# Tuning a helical minibinder against a bleomycin resistance family protein

The target is a bleomycin resistance family protein from Nitrospira: MAEELVPIFYVRNGIKAIRWYARLGFIIEGEYRFAPGVPQYVCLRRGQLALHLSEDTGDVRPNTLVYFYVDDIDRIAAEFNVTVKDLPWVHEVELTDPDGNRLRVGKRKALRSHE

The starting binder has 94 residues: GRGSYEYVLRKFARHLRKAKREYERALERDPEKALREYAAKLRFVRGQLEKLRRNFERRERDPAARREFARLVEALYREYLRFYRYLLRRYRRS

Computed backbone of the complex, before any changes:
């Protein structure tokens, strides 16, 4: 069984957040309410990356930070109009979603062989 | 993977625990209203759990894995039903 890690972000508005994260390449796997009238819980996916969004302030805390690797850093940088930082091992951007969650997104550079 | 979907099941289980406390008290105050409202919740949750199962099956190709997850969803729904039967027994005894 493969191990998994699923970040859960607080968001004020799940619908707006779905649209924002779609720009980052995340698609909806599902959206649920656990009882009538309760806040929505949204499940997103980008390839092997899972990300959950919760409107429930009693469940999650705001201002979460995650780091992840992608191949399409230039598309993301253009989409969000941000500059790609050029570090020796990685091309990197930092994004902040509308609710204050931060995403540091890197593209690995081809490194020379390490013995 | 499956862990993401299983966590959603965990959220439903947490909400069932909250509902049990809520409806124990509600049955004392207004039993007919409590039963009607819990029955509506049961129907709502049935729809949500079916959505969860379908969403898993759209991503999971292995028939054995699909059957295993469906059994987990069914087991949780049976817990919701078991509590409804408990509320009915309480009402009938009063």
């Amino acid at each position: 069984m493969a191990e998994e890690l699923v970040p859960i972000f607080y968001v004020r508005n799940g619908i707006k957040a779905i649209r924002w994260y779609a720009r980052l390449g995340f698609i909806i796997e599902g959206e649920y309410r656990f009882a009538p009238g309760v806040p929505q819980y949204v499940c997103l996916r980008r390839g092997q990356l899972a990300l959950h969004l919760s409107e429930d302030t009693g469940d999650v805390r705001p201002n979460t930070l995650v780091y992840f690797y992608v191949d399409d850093i230039d598309r993301i940088a253009a989409e969000f109009n941000v500059t790609v930082k050029d570090l020796p091992w990685v091309h990197e951007v930092e994004l902040t979603d509308p609710d204050g969650n931060r995403l540091r997104v890197g593209k690995r550079k081809a490194l020379r062989s390490h013995e | 993977g499956r862990g993401s979907y299983e966590y959603v099941l965990r959220k439903f289980a947490r909400h069932l625990r909250k509902a049990k406390r809520e409806y124990e008290r509600a049955l004392e105050r207004d039993p007919e209203k409590a039963l009607r409202e819990y029955a509506a919740k049961l129907r709502f949750v049935r729809g949500q759990l079916e959505k969860l199962r379908r969403n898993f099956e759209r991503r999971e190709r292995d028939p054995a894995a699909r059957r295993e997850f469906a059994r987990l969803v069914e087991a949780l729904y049976r817990e919701y039903l078991r509590f409804y039967r408990y509320l009915l027994r309480r009402y009938r005894r009063s």

The site spans target strands carrying E29, Y32, Y41 and H52, a target loop from R33 to P36, and target D59 in another loop. The binder meets it with helices 1 and 2. All structures and outcomes here are computed predictions, plausible but untested by experiment. Each mutant is built on the running best, initially the starting binder, and compared with it.

## 1. K11R + H15R

In helix 1, binder K11 lies against target F34 and Y41 and forms a salt bridge with target D59, while binder H15 also touches F34. The mutant comes out ahead in the prediction and becomes the running best. Binder R11 keeps the lysine's contacts and R15 adds target V38, although binder R14 loses its bridge to D59. Arginine's broad, flat tip may suit this aromatic, acidic patch, but neither mutation can be credited alone.

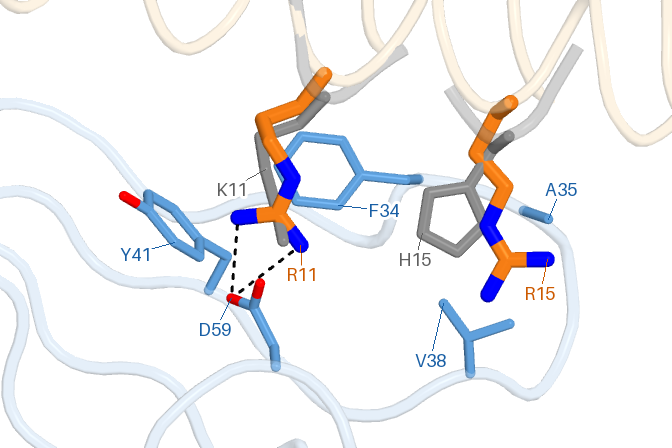
K11R + H15R beside target F34, V38, Y41 and D59, with old side chains gray, new ones orange and target residues blue. Dashes in these pictures mark polar contacts in a single prediction; some don't hold up in repeat predictions, and the text doesn't count them.

## 2. G1E + N55K

Binder G1 grazes target E4 and R45, and binder N55, in helix 2, hydrogen-bonds to target Y32. This pair underperforms badly in silico. Binder E1 bridges to target R45 but sits near the like-charged target E29, and binder K55 drops the Y32 bond. Repulsion and lost hydrogen bonds, including those of binder G3 and S4, probably outweigh the gains.

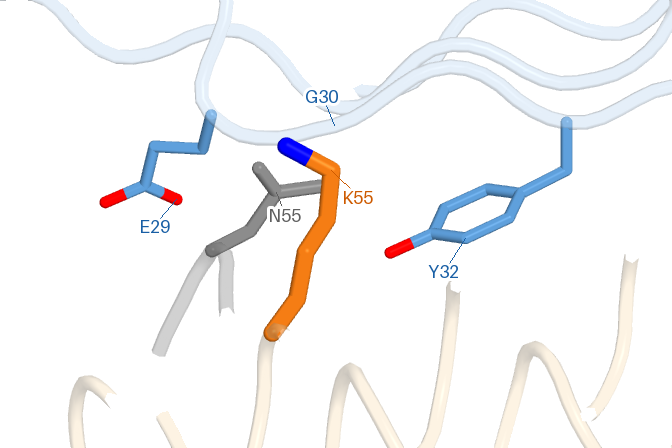
N55K beside target E29, G30 and Y32.

## 3. V8E + F12L + F44R

Binder V8 and F12 rest on target F34, V8 also meets target Y32, and binder F44 covers target R33, A35 and P36. The prediction puts the mutant far behind, with no reliable placement on the target. Introducing charges into this largely nonpolar cluster is a likely cause.

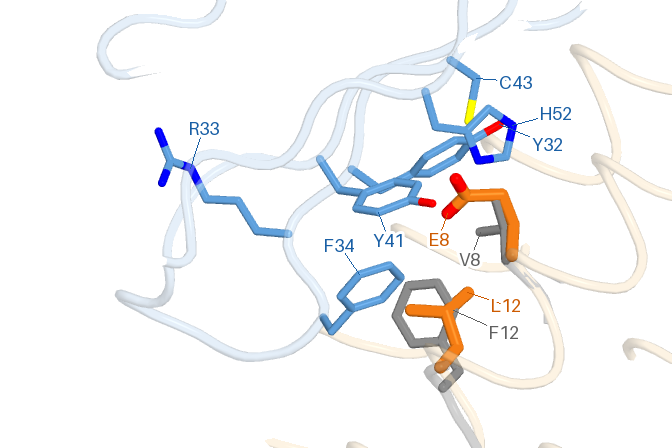
V8E + F12L laid onto the earlier design's pose, near target Y32, F34 and Y41.

## 4. F12Y + F44M + N55W

Binder F12 and F44 hold the target's R33–P36 loop, while binder N55 bonds to target Y32. The mutant falls far behind in silico. Its position is too uncertain to read contacts from, though tryptophan may be too bulky to replace a small hydrogen-bonding group.

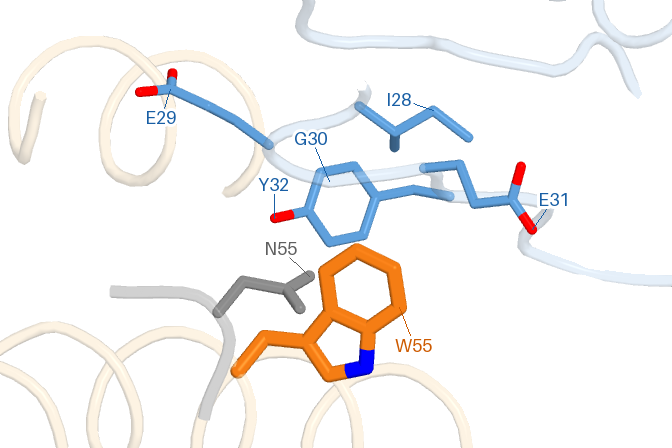
N55W near target E29, G30, E31 and Y32.

## 5. S4V + Y5L + L52Q

Binder S4 and Y5 hydrogen-bond to target H52 and E29 respectively, and binder L52 leans on target Y32. In silico, the combination underperforms severely and finds no dependable binding mode. Removing the hydroxyls while making a packing residue polar could weaken the hold of both helices.

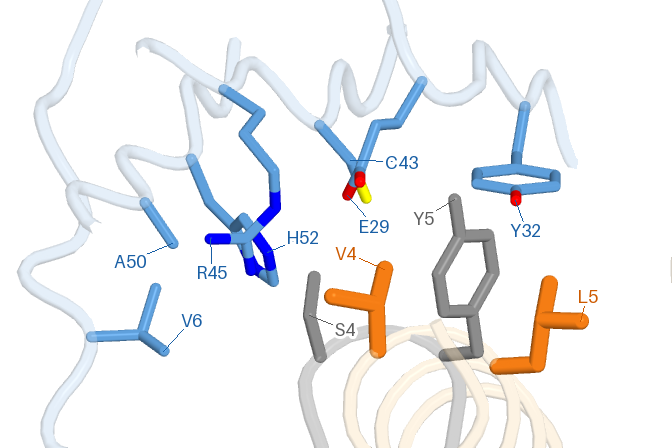
S4V + Y5L near target E29, Y32 and H52.

## 6. G1Y + Y5D

Binder G1 only brushes the target, whereas Y5 both presses against and bonds to target E29. The prediction is about level, so the running best stays. Binder D5 makes no lasting contact, but Y1 lies on target R45 and gains a backbone hydrogen bond with target E4. The gains may offset the loss.

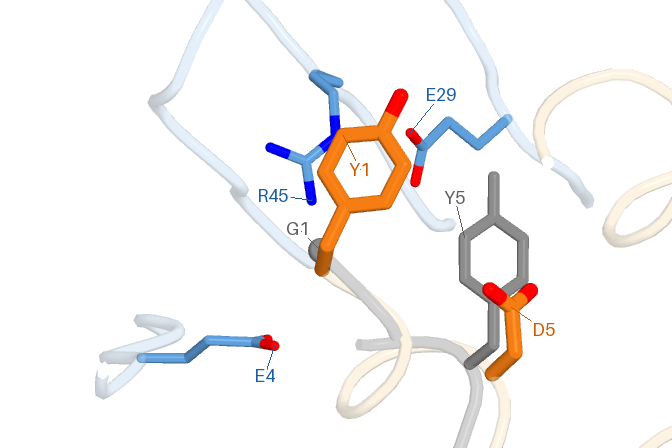
G1Y + Y5D with target E4, E29 and R45.

## 7. R11Q + F44E + K51Y

Binder R11 touches target F34, Y41 and D59, and binder F44 covers the loop. Binder K51 bonds to the backbone of target E31 and rests on target Y32. This mutant comes out far behind in the prediction, without a trustworthy pose. Giving up a salt bridge and an aromatic contact together may be responsible.

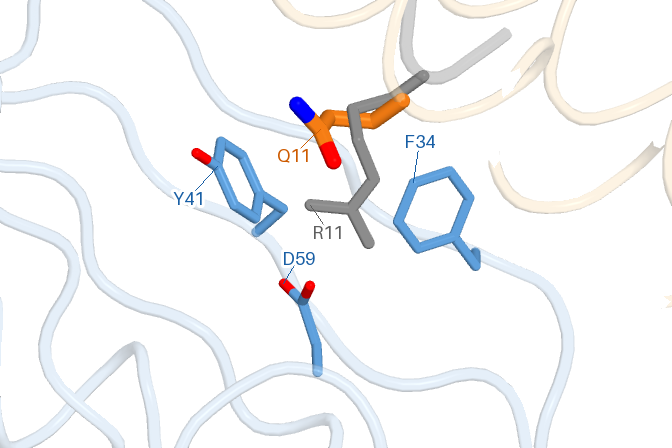
R11Q near target F34, Y41 and D59.

## 8. Y5F + L27F + K41V

Binder Y5 engages target E29, binder K41 touches target P36, and binder L27 has no stable contact. The mutant outperforms the running best in silico, and all three mutations carry forward. Binder F5 still lies against E29, which now accepts a hydrogen bond from binder S4. Binder V41 keeps the proline contact, while F27 stays off the interface. A compact nonpolar valine plausibly suits proline, but the individual contributions are unresolved.

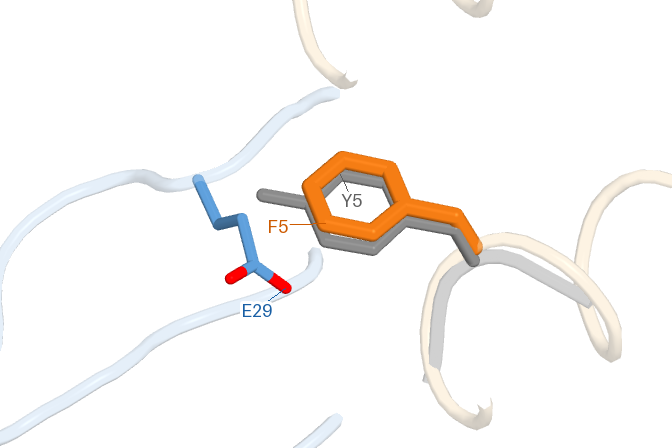
Y5F beside target E29.

## 9. E32R + L88E

Binder E32 in helix 2 and L88 in helix 3 make no lasting target contact. The prediction hardly moves, and the mutations are not kept. Both replacements remain off the interface, which probably explains the tolerance.

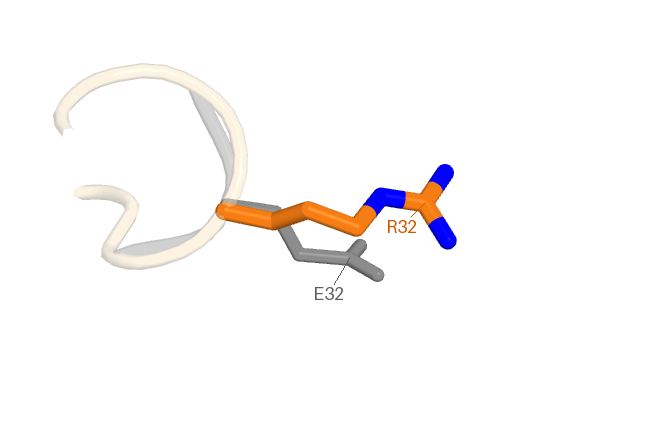
Binder E32R, with no target residue close enough to draw.

## 10. K33R + R71E

Binder K33 in helix 2 and R71 in helix 3 also lie outside the interface. The result is a near tie in silico, leaving the running best in place. Neither new side chain engages the target.

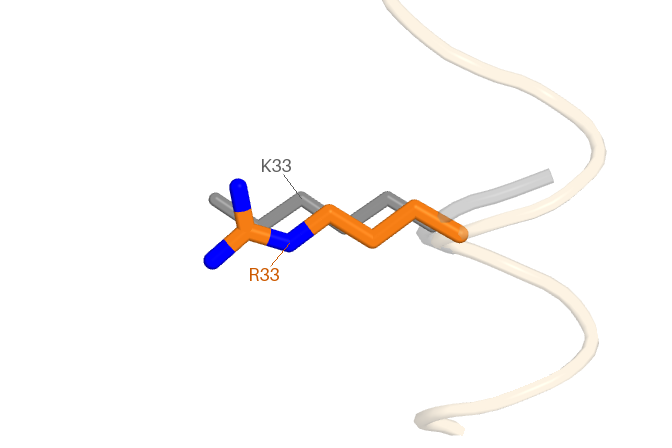
Binder K33R, with no target residue in range.

## 11. R92A + R93A

Binder R92 and R93 end helix 3 without steadily touching the target. The alanine pair comes out behind in the prediction. Neither alanine makes contact, and binder K51 even gains a salt bridge to target E31, so the contacts do not explain the decline.

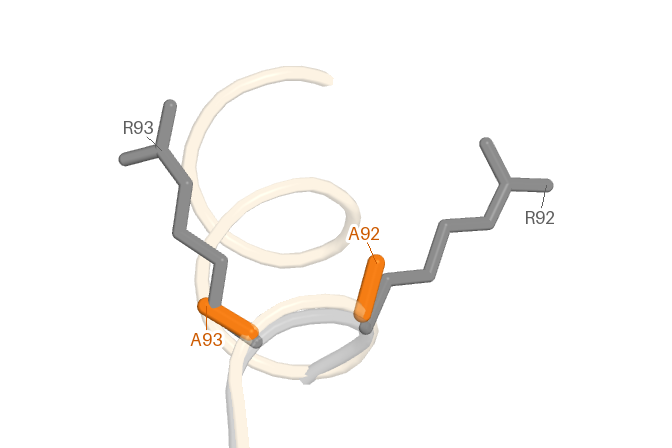
R92A + R93A, with no target residue nearby.

## 12. F5R + R15G

Binder F5 rests on target E29, and binder R15 now lies on target F34 and A35. The mutant underperforms in silico. Despite its opposite charge, binder R5 scarcely reaches E29, while G15 leaves the loop and binder S4 loses its bonds to target E29 and H52. Reduced packing is a likely cost, and glycine may also loosen the helix.

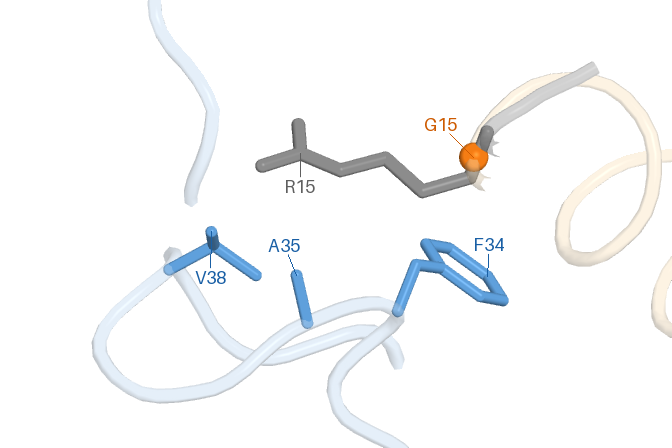
R15G beside target F34, A35 and V38.

## 13. R11Q + N55D

Binder R11 spans target F34, Y41 and D59, while binder N55 bonds to target Y32. The prediction places this pair behind. Binder D55 preserves its hydrogen bond, but Q11 retains only F34. The missing salt bridge and Y41 contact probably matter, although a new acid near target E29 could also contribute.

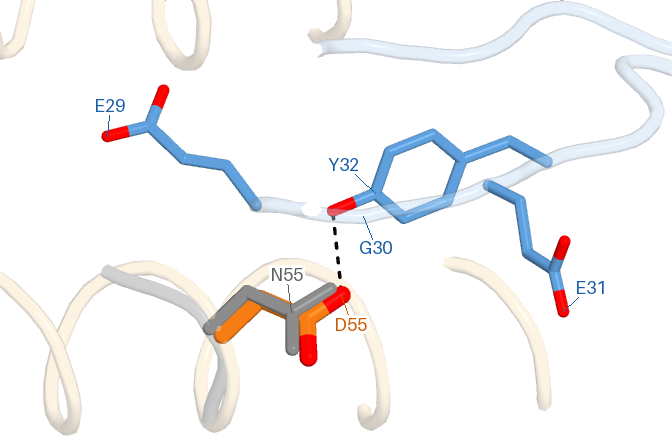
N55D with target E29, G30, E31 and Y32.

## 14. F5L + R11Q

Binder F5 lies on target E29, and binder R11 again starts with its aromatic contacts and salt bridge. In silico, the mutant lands far behind. Binder L5 touches target E29 and C43, Q11 keeps only target F34, and binder S4 loses its E29 bond. Leucine's added contact apparently cannot repay these losses.

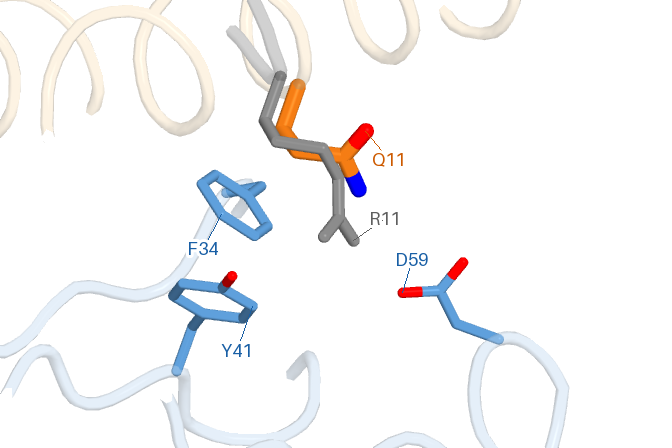
R11Q beside target F34, Y41 and D59.

## 15. R15L + F44L

Binder R15 touches target F34 and A35, and binder F44 spans target R33, A35 and P36. The leucines underperform by a wide margin in silico. Binder L15 no longer reaches A35, and both L44 and binder F12 lose target R33. The shorter side chains seem unable to cover the loop.

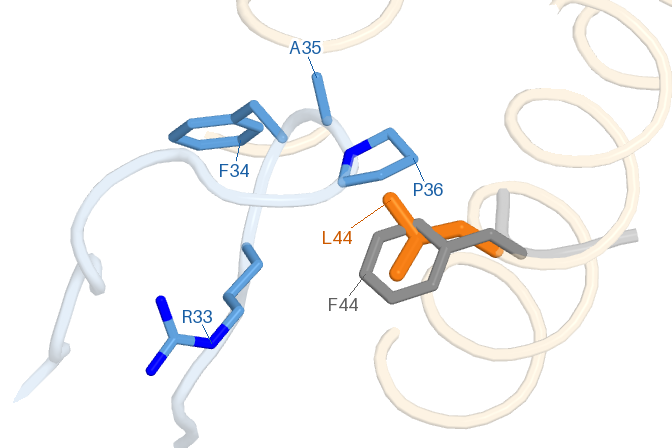
F44L against target R33, F34, A35 and P36.

## 16. S4G + R11L + F12Y

Binder S4 bonds to target E29 and H52, binder R11 pairs with target D59, and binder F12 now contacts target Y32, R33 and F34. The mutant comes out far behind in the prediction. Binder G4 loses the hydrogen bonds, L11 keeps its packing without the salt bridge, and Y12 trades some packing for a bond to the target R33 backbone. That bond is probably too little compensation.

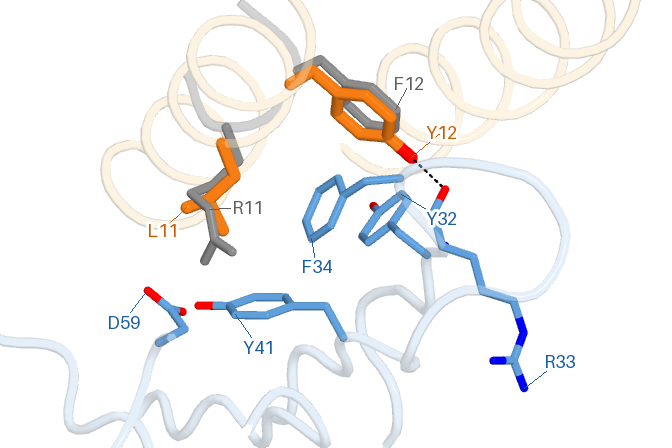
R11L + F12Y among target Y32, R33, F34, Y41 and D59.

## 17. L35V + A40E + R43A

These binder positions in helix 2 have no persistent target contact. The mutant draws roughly level in silico and is not carried forward. Its new side chains likewise stay off the interface.

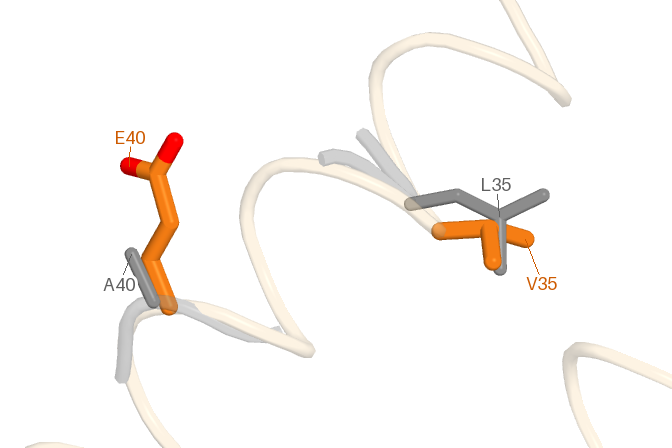
L35V + A40E, with no target residue near enough to show.

## 18. F12S + K51R + L52M

Binder F12 lies across target Y32, R33 and F34, while binder K51 and L52 also touch Y32. The prediction leaves this mutant far behind. Binder R51 and M52 preserve the earlier contacts, with M52 adding target F34, but S12 holds only F34. Loss of the phenyl ring is the likeliest cause, though it is not tested alone.

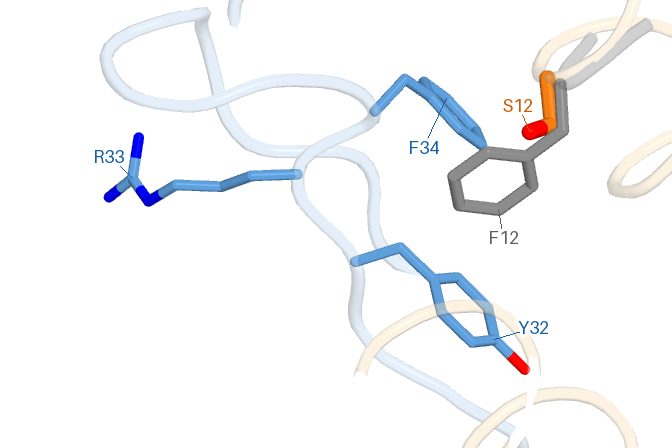
F12S beside target Y32, R33 and F34.

## What the target wants

The overall best is mutant 8, carrying Y5F + K11R + H15R + L27F + K41V. It comes out far ahead of the start in the prediction, with a confidently modelled interface.

Its sequence is: GRGSFEYVLRRFARRLRKAKREYERAFERDPEKALREYAAVLRFVRGQLEKLRRNFERRERDPAARREFARLVEALYREYLRFYRYLLRRYRRS

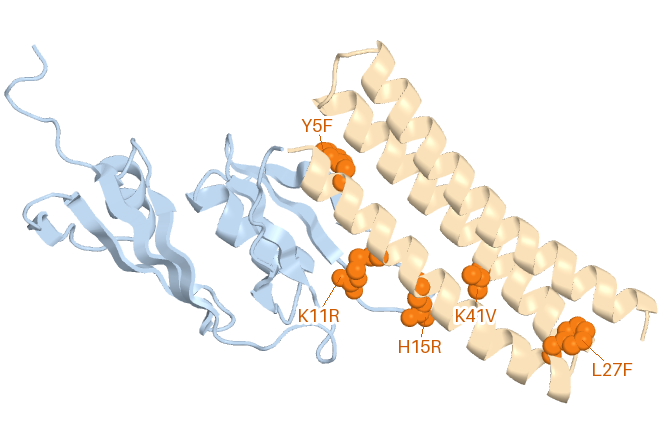
The final complex, with the target pale blue, the binder pale orange and side chains that differ from the start as orange spheres.

Because the mutations come in groups, each position's preference is an inference. The predictions favor broad coverage of target Y32 through P36, with phenylalanine at binder positions 12 and 44, arginine at 15, and nonpolar side chains at 8, 41 and 52. They also favor arginine at binder position 11, which combines packing against target F34 and Y41 with a salt bridge to target D59. Hydrogen bonds from binder S4, Q48, K51 and N55 surround this core. Phenylalanine fits binder position 5, although aspartate is tolerated alongside G1Y.

The predictions disfavor shrinking the side chains that cover the loop, placing charges at binder positions 8 or 44, removing the positive charge at 11, and putting long or bulky residues at 55. Mutations confined to positions off the interface mostly change little, but the binder's terminal R92 and R93 appear worth keeping.